# Reshaping a nanobody against an RNase A-like domain

Our target is an RNase A-like domain-containing protein from Enterobacterales, possibly just one domain of it.

Target sequence: MGQLKLLEHESIAGAKGGGHTIAKHVAKSSEELLERLARSPGLQSASTFTDLRTAEYAISRALRVNHSLIKHWAQQPASANVLELTYQAGKAVGFGYRQGGAIQLTSNSVRVVLLKKIYNGKPYYILTAYPIIR

Starting nanobody, numbered sequentially along the chain: QVQLQESGGGLVQAGGSLRLSCAASGSIESMLLLGWYRQAPGKQRELVAHSFEGAPPDYADSVKGRFTISRDNAKNTVYLQMNSLKPEDTAVYYCNAIRDGGNGKISDYWGQGTQVTVSS

Co-folded model of the target and the binder:
């Protein structure tokens, strides 16, 4: 799968698709994450990758290690509409907060959610991705 | 747990209109994705429309310009306005919602479906 370009999946300036990884999960400040939690009482956590380079690396690794799973899922017409992937990066990729918490938590792992949809020549679209906060 | 209930299906002549509603038992405002799919007899379920927070809707090519997805967050309801209906639009229409709680599994909710039949 080569190096990921999140801009190809992101909804920017009224662009198509449902991706919001950059807008919600890349290089966000603590204040931005805490504001997001305050606006969204049902959200269990809010997190961010440290920067875009880190996000693209971590997500690309998650996709690469799950390549066979993604291929089979995308080829099956009856398979579920979304595929949830997890990847343990072995190093910090970002940080976040639990709902109601003030303690910054470091994350070494990534969740990627794919939507089964043809997008930019791929049989899937990255709906969201973020560091996991436990 | 969110439950989705579709309504507004029925029999209509070609060229007519229907409005489908999908009432949710919980908030739709924080959903990652809201959508409509359809399945005709003997065919695979196919996308009709997606609604994204903060971005334009996405439509299947076969319905562009004829169908409109919308939402009313206060009523926790998603709509599909279907105009200029064709016999090829005959199918069971399903409402779909996807929620990400941030630290749990992705929740993928489906309604039971509402039949739309377009006579020629």
């Amino acid at each position: 799968m080569g190096q990921l370009k999140l801009l190809e999946h992101e909804s920017i300036a009224g662009a198509k698709g449902g991706g919001h990884t950059i807008a919600k999960h890349v290089a966000k400040s603590s204040e931005e994450l805490l504001e997001r939690l305050a606006r969204s009482p049902g959200l269990q956590s809010a997190s961010t990758f440290t920067d875009l380079r880190t996000a693209e690396y971590a997500i690309s690794r998650a996709l690469r290690v799950n390549h066979s799973l993604i291929k089979h899922w995308a080829q099956q017409p009856a398979s579920a509409n979304v595929l949830e992937l997890t990847y343990q990066a072995g190093k910090a990729v970002g940080f976040g907060y639990r709902q109601g918490g003030a303690i910054q938590l470091t994350s070494n792992s990534v969740r990627v959610v794919l939507l089964k949809k043809i997008y930019n020549g791929k049989p899937y679209y990255i709906l969201t991705a973020y560091p996991i906060i436990r | 747990q969110v439950q989705l209930q579709e309504s507004g299906g029925g029999l209509v002549q070609a060229g007519g209109s229907l409005r489908l509603s999908c009432a949710a038992s919980g908030s739709i405002e924080s959903m990652l994705l809201l959508g409509w799919y359809r399945q005709a007899p003997g065919k695979q379920r196919e996308l009709v429309a997606h609604s994204f927070e903060g971005a334009p809707p996405d439509y299947a090519d076969s319905v562009k310009g004829r169908f409109t997805i919308s939402r009313d967050n206060a009523k926790n309801t998603v709509y599909l306005q279907m105009n200029s209906l064709k016999p090829e639009d005959t199918a069971v229409y399903y409402c779909n919602a996807i929620r990400d709680g941030g630290n749990g599994k992705i929740s993928d909710y489906w309604g039971q479906g509402t039949q739309v039949t377009v006579s020629s």

Every structure and binding effect here is computed rather than measured, and may be mistaken.

## Trial 1

We begin in the binder's CDR3 with Gly101→Leu. The glycine makes a backbone hydrogen bond with target Gln44. By the model, binding is about as likely as before, so we keep the starting design. Leucine preserves the bond and leans against Gln44, apparently to little effect.

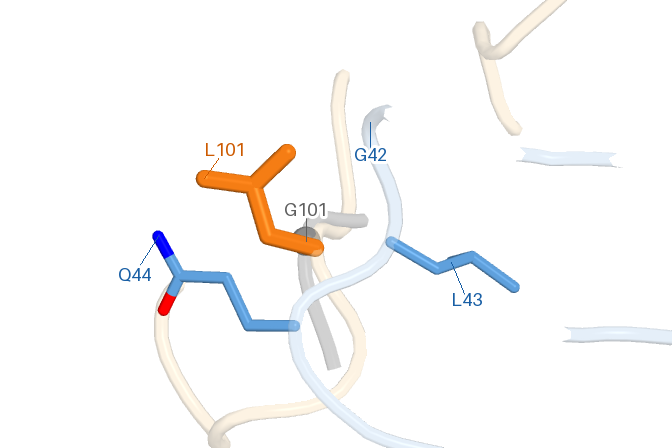
Gly101→Leu beside target Gly42, Leu43 and Gln44, with the old side chain gray, the new one orange and target residues blue. These views use one predicted model apiece and draw its polar contacts as dashes; some don't hold up in repeat predictions, and the text doesn't count them.

## Trial 2

Next come Pro56→Arg in CDR2, with Asn103→Gly and Ile106→Val in CDR3. The proline grazes target Ala15, the asparagine rests on Gln44, and the isoleucine contacts Glu84 and Val113.

The model finds this version more likely to bind, and it becomes the running best. Arg56 forms backbone bonds with target Ala15 and Gly17, as does Gly103 with Ser45 and Ile133, while Val106 keeps the old contacts. Binder Asp100 gains a salt bridge to target Arg36. Freer backbones may help both loops settle, though we cannot credit any one mutation.

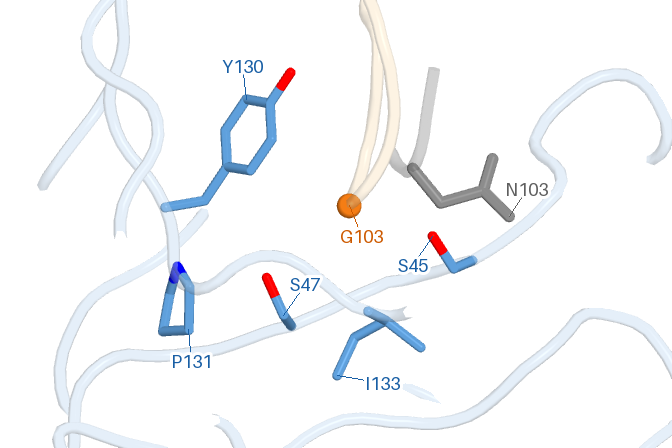
Asn103→Gly near target Ser45 and Ile133, with the old binder laid onto the new pose.

## Trial 3

Now take Pro57→Ser and Gly103→Tyr. The proline has no steady partner, and the glycine bonds to target Ser45 and Ile133. Binding becomes less likely, by the model, and we drop both. Ser57 finds no partner either. Tyr103 trades those bonds for packing on target Gln44, and binder Gly104 loses its bonds too, suggesting that bulk displaces the loop.

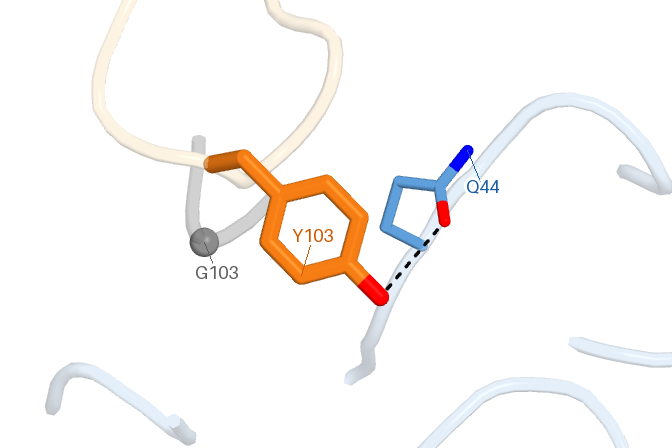
Gly103→Tyr near target Gln44, with the old binder laid onto the new pose.

## Trial 4

Here we have Arg56→Ser, Gly102→Gln, Gly104→Arg and Lys105→Pro. Arg56 bonds to target Ala15 and Gly17, and Gly104 to Arg111 and Tyr130. The other two touch the target only lightly.

This design is far less likely to bind in the model and is discarded. Gln102 packs against target Ser45 and Tyr130, Arg104 rests on Gln44, and Ser56 and Pro105 make only glancing contact. Losing backbone bonds in both loops may explain the fall.

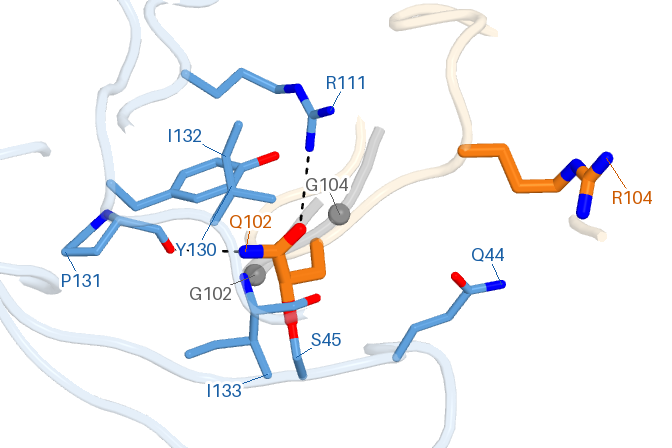
Gly102→Gln and Gly104→Arg among target Gln44, Ser45, Arg111 and Tyr130.

## Trial 5

Consider Asp108→Asn, late in CDR3, where the aspartate brushes target Asn81 and Val82. The model rates binding as more likely, giving us a new running best. Asn108 hydrogen-bonds to target Asn81, and the binder's framework settles against Ala78 and Ser79. A neutral amide of similar size can donate hydrogen bonds as well as accept them, which probably suits this spot.

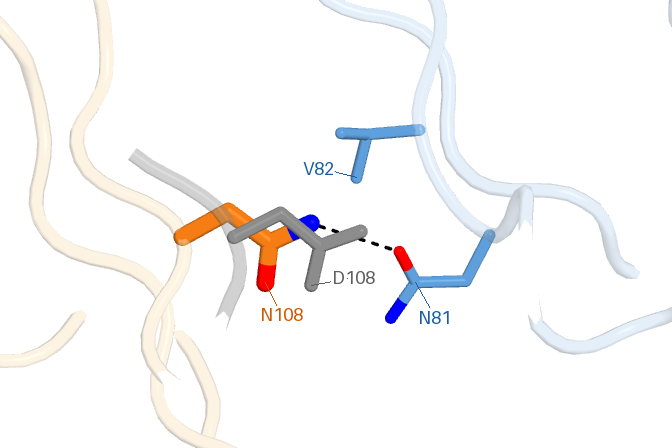
Asp108→Asn beside target Asn81 and Val82.

## Trial 6

We turn to Arg56→Leu, Asp100→Lys and Gly104→Trp. Arg56 contacts target Gly14 and Ala15. Asp100 bonds to His25, Thr128 and Arg36, and Gly104 to Ser45, Arg111 and Tyr130.

Together they leave the nanobody less likely to bind, by the model, so none stays. Leu56 retains backbone bonding, but Lys100 puts a positive charge beside target Arg36, and Trp104 gains Gln44 while giving up Ser45 and Tyr130. Repulsion and bulk may both contribute.

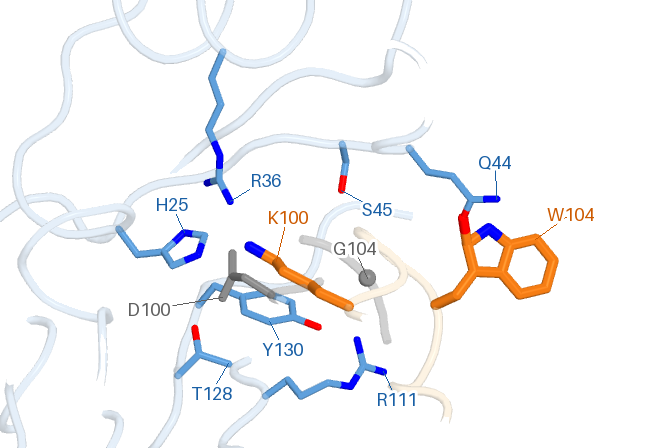
Asp100→Lys and Gly104→Trp among target His25, Arg36, Gln44 and Arg111.

## Trial 7

Two neighbours change, Gly101→Arg and Gly102→Lys. The first skims target Leu43, Ser45 and Tyr130, and the second bonds to Ser47. The pair is more likely to bind, says the model, and joins the running best. Arg101 packs and backbone-bonds with target Gln44, while Lys102 lies against His25, Leu43 and Tyr130 and bonds to Ser45. The added packing seems to outweigh placing lysine near Arg36.

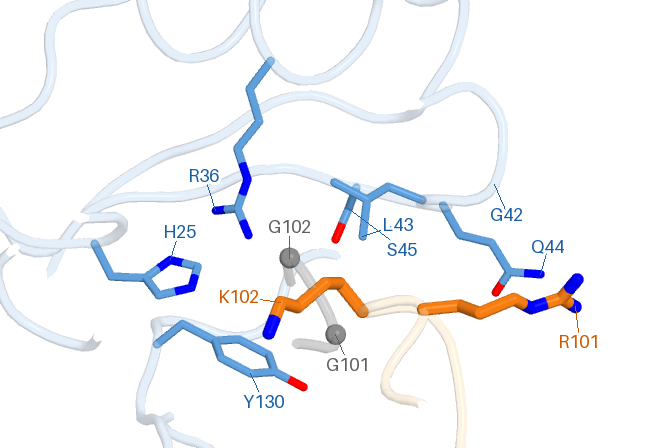
Gly101→Arg and Gly102→Lys among target His25, Arg36, Leu43, Gln44 and Tyr130.

## Trial 8

This time it is Glu53→Asn, Arg56→Phe and Asn108→Gln. The glutamate grazes target His20 and Lys24, the arginine rests on Gly14, and the asparagine bonds to Asn81. The modelled chance of binding drops sharply, and we discard the set. No reliable pose emerges, so contacts cannot tell us why.

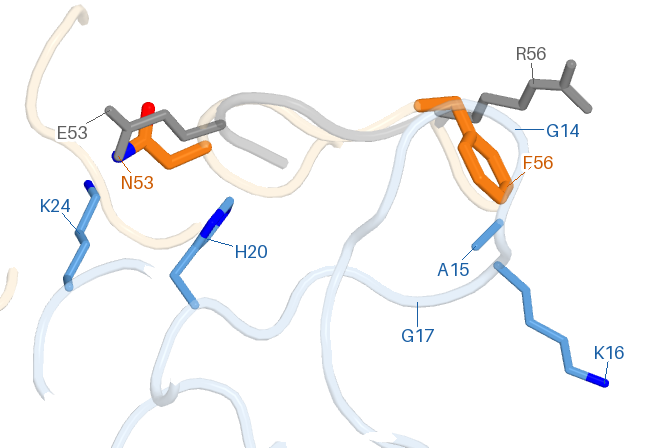
Arg56→Phe and Glu53→Asn near target Gly14, His20 and Lys24, with the variant laid onto the earlier design's pose.

## Trial 9

What about Asn108→Met alone, replacing the partner of target Asn81? The model judges it far less likely to bind and cannot place it confidently, so asparagine stays. Methionine is longer and lacks the amide, and we might infer that this position needs a short polar side chain.

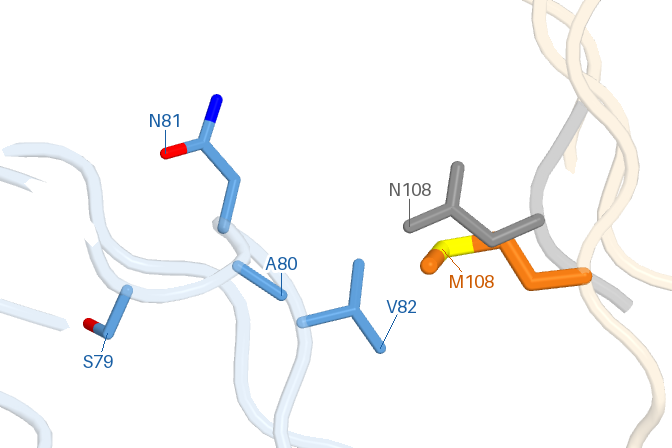
Asn108→Met near target Ser79, Asn81 and Val82.

## Trial 10

Back in CDR2, Gly54→Ile replaces a residue with no lasting target contact. The predicted likelihood of binding hardly moves, and the running best stands. Ile54 packs on target Lys24, but binder Tyr37 and Phe52 each lose a contact, perhaps cancelling the gain.

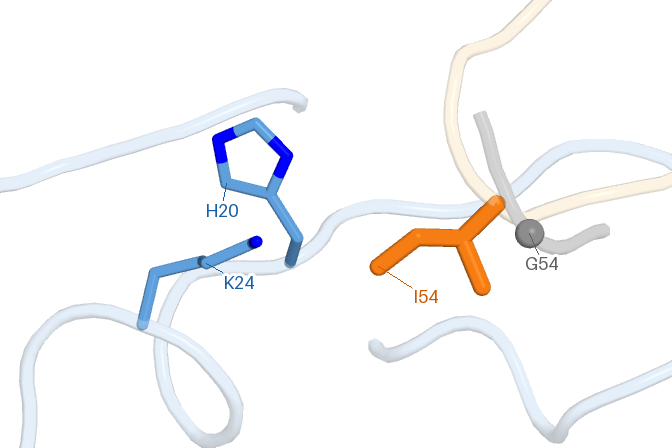
Gly54→Ile beside target His20 and Lys24.

## Trial 11

Now we combine Pro57→Thr, Ile98→Val, Lys102→Gln and Lys105→Pro. Pro57 has no steady partner, Ile98 packs on target Val82, and Lys105 brushes Glu84. Lys102 lies against His25, Leu43 and Tyr130, close to Arg36.

By the model, the result is more likely to bind, and all four enter the running best. Gln102 keeps target Leu43, Ser45 and Tyr130 without the like charge. Val98 retains Val82, while Thr57 and Pro105 make slight contact. Binder Arg56 now bonds to target Ser11 and Gly17, so the benefit could come from either loop. Notice that Gln102 and Pro105 also appeared in trial 4, in different company.

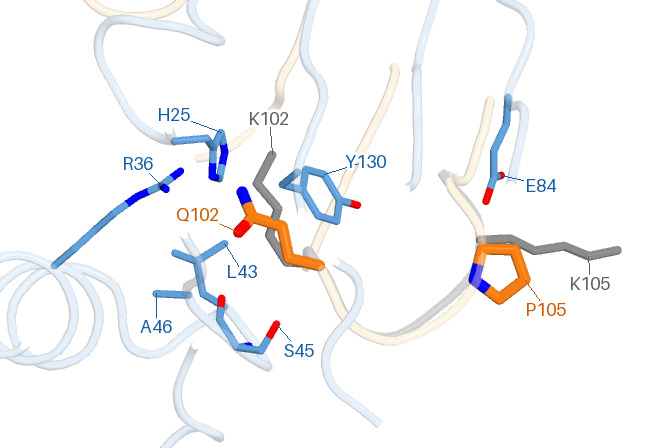
Lys102→Gln and Lys105→Pro among target Arg36, Leu43, Glu84 and Tyr130.

## Trial 12

Leu32→His in CDR1 arrives with Asp100→Leu and Gly103→Asn. Leu32 packs on target Leu127 and Thr128, Asp100 bonds to Tyr130, and Gly103 now only grazes Gln44.

Binding is far less likely in the model, and we keep none. His32 has no steady contact, Leu100 shifts toward target Val113, Leu127 and Thr128, and Asn103 touches little. Binder Arg101 lets go of target Gln44. Swapping hydrophobic and polar character probably unsettles both loops.

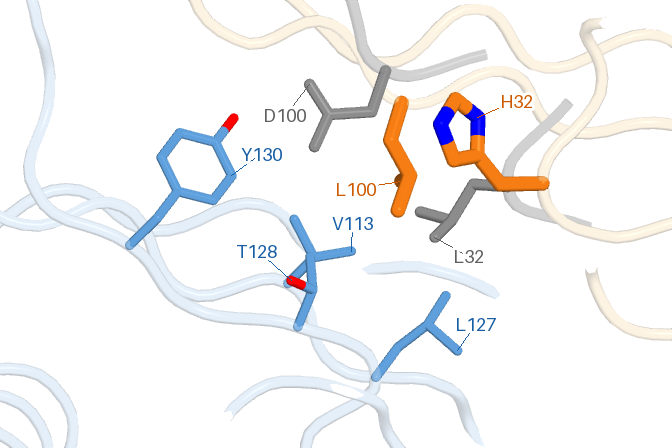
Asp100→Leu and Leu32→His near target Val113, Leu127, Thr128 and Tyr130.

## Trial 13

Next are Arg56→Lys, Asp100→Glu and Gly103→Glu. Arg56 bonds to target Ser11, Gly17 and Gly18, Asp100 to Tyr130, and Gly103 brushes Gln44.

The model makes this variant much less likely to bind, so it goes. Lys56 loses the hydrogen bonds, Glu100 touches target Tyr130 without bonding, and Glu103 rests on Gln44. At binder positions 56 and 100, matching the charge may not be enough without the shape.

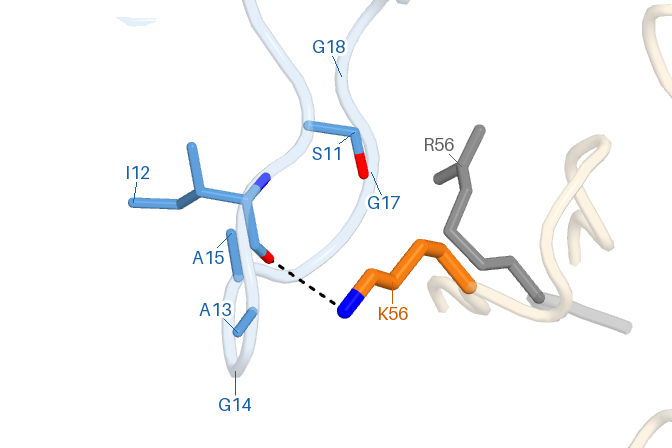
Arg56→Lys beside target Ser11, Gly17 and Gly18.

## Trial 14

Take Gln102→Glu, where glutamine contacts target Leu43, Ser45 and Tyr130. The model sees essentially no change in the likelihood of binding, and glutamine remains. Glu102 keeps those contacts and adds a salt bridge to target Arg36. The cost of stripping water from the charges may offset their attraction.

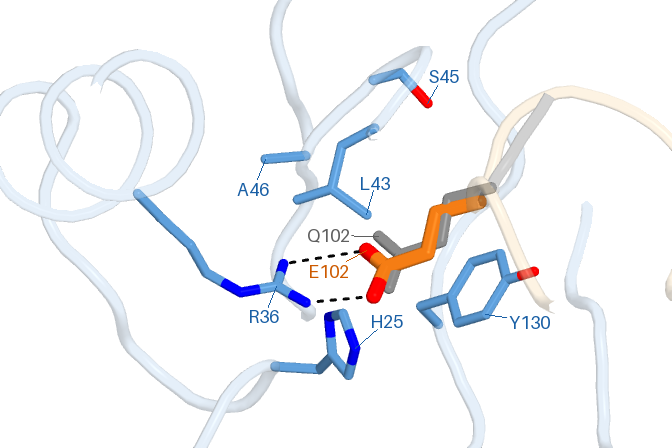
Gln102→Glu among target Arg36, Leu43, Ser45 and Tyr130.

## Trial 15

Here come Glu53→Asp, Gly54→Asp and Gly104→Pro. Glu53 forms a salt bridge with target Lys24, Gly54 has no steady partner, and Gly104 skims Gln44 and Arg111. This design is about as likely to bind, by the model, and is not adopted. Asp53 keeps the bridge, Asp54 stays free, and Pro104 contacts target Gln44 and Arg111. A compact ring seems tolerable here.

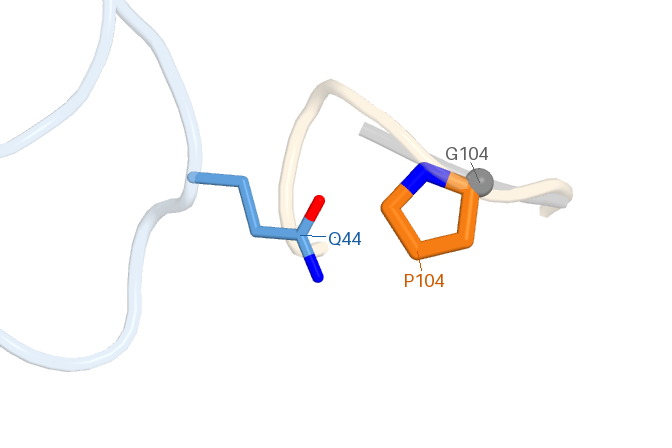
Gly104→Pro beside target Gln44.

## Trial 16

We try Leu32→Tyr, Leu33→Phe and Gly104→Ala. Leu32 packs on target Leu127 and Thr128, Leu33 on Leu115, and Gly104 grazes Gln44 and Arg111.

The model calls binding less likely, and the running best holds. Tyr32 loses target Leu127, Phe33 reaches it, and Ala104 bonds to Gln44. Binder Tyr37, Gln44 and His50 lose packing, so the larger rings may shift how the nanobody sits.

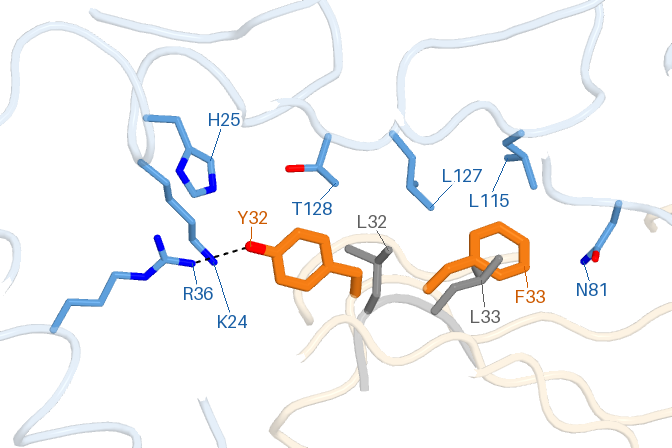
Leu32→Tyr and Leu33→Phe near target Leu115, Leu127 and Thr128.

## What this target asks of a binder

The overall best comes from trial 11 and also carries changes from trials 2, 5 and 7. By the model, it is far more likely to bind than the start, with a confidently predicted interface.

Final sequence: QVQLQESGGGLVQAGGSLRLSCAASGSIESMLLLGWYRQAPGKQRELVAHSFEGARTDYADSVKGRFTISRDNAKNTVYLQMNSLKPEDTAVYYCNAVRDRQGGPVSNYWGQGTQVTVSS

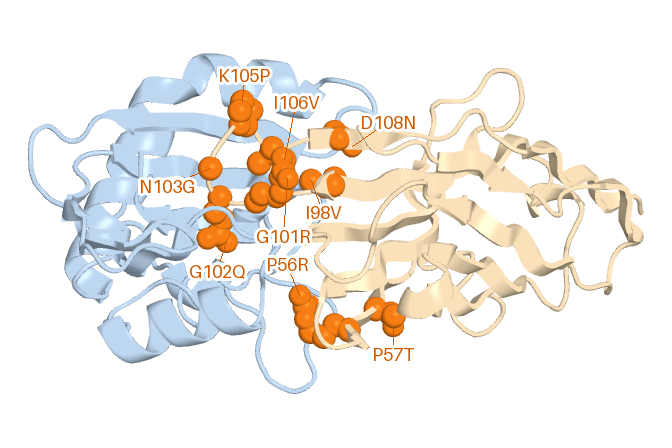
The final complex, with the target pale blue, the binder pale orange and side chains that differ from the start as orange spheres.

The clearest single preference in the predictions is a short, neutral amide at binder position 108, facing target Asn81. Aspartate does less well there, and methionine far less.

The other preferences rest mostly on grouped mutations. The predictions favor leucines at binder positions 32 and 33 against target Leu115, Leu127 and Thr128. In CDR2 they favor Arg56 reaching target Ser11, Gly17 and Gly18, while binder acids at 53 and 58 pair with Lys24 and Lys117. In CDR3 they favor Asp100 bonding to target Tyr130, Arg101 along Gln44, glutamine or glutamate at 102 against Leu43 and Tyr130, and glycine at 103.

They argue against aromatic rings in place of the CDR1 leucines, substitutes for Arg56 or Asp100, any side chain at 103, and large ones at 104. Above all, they favor preserving the fit of these loops, since an extra contact or salt bridge alone often brings no predicted gain.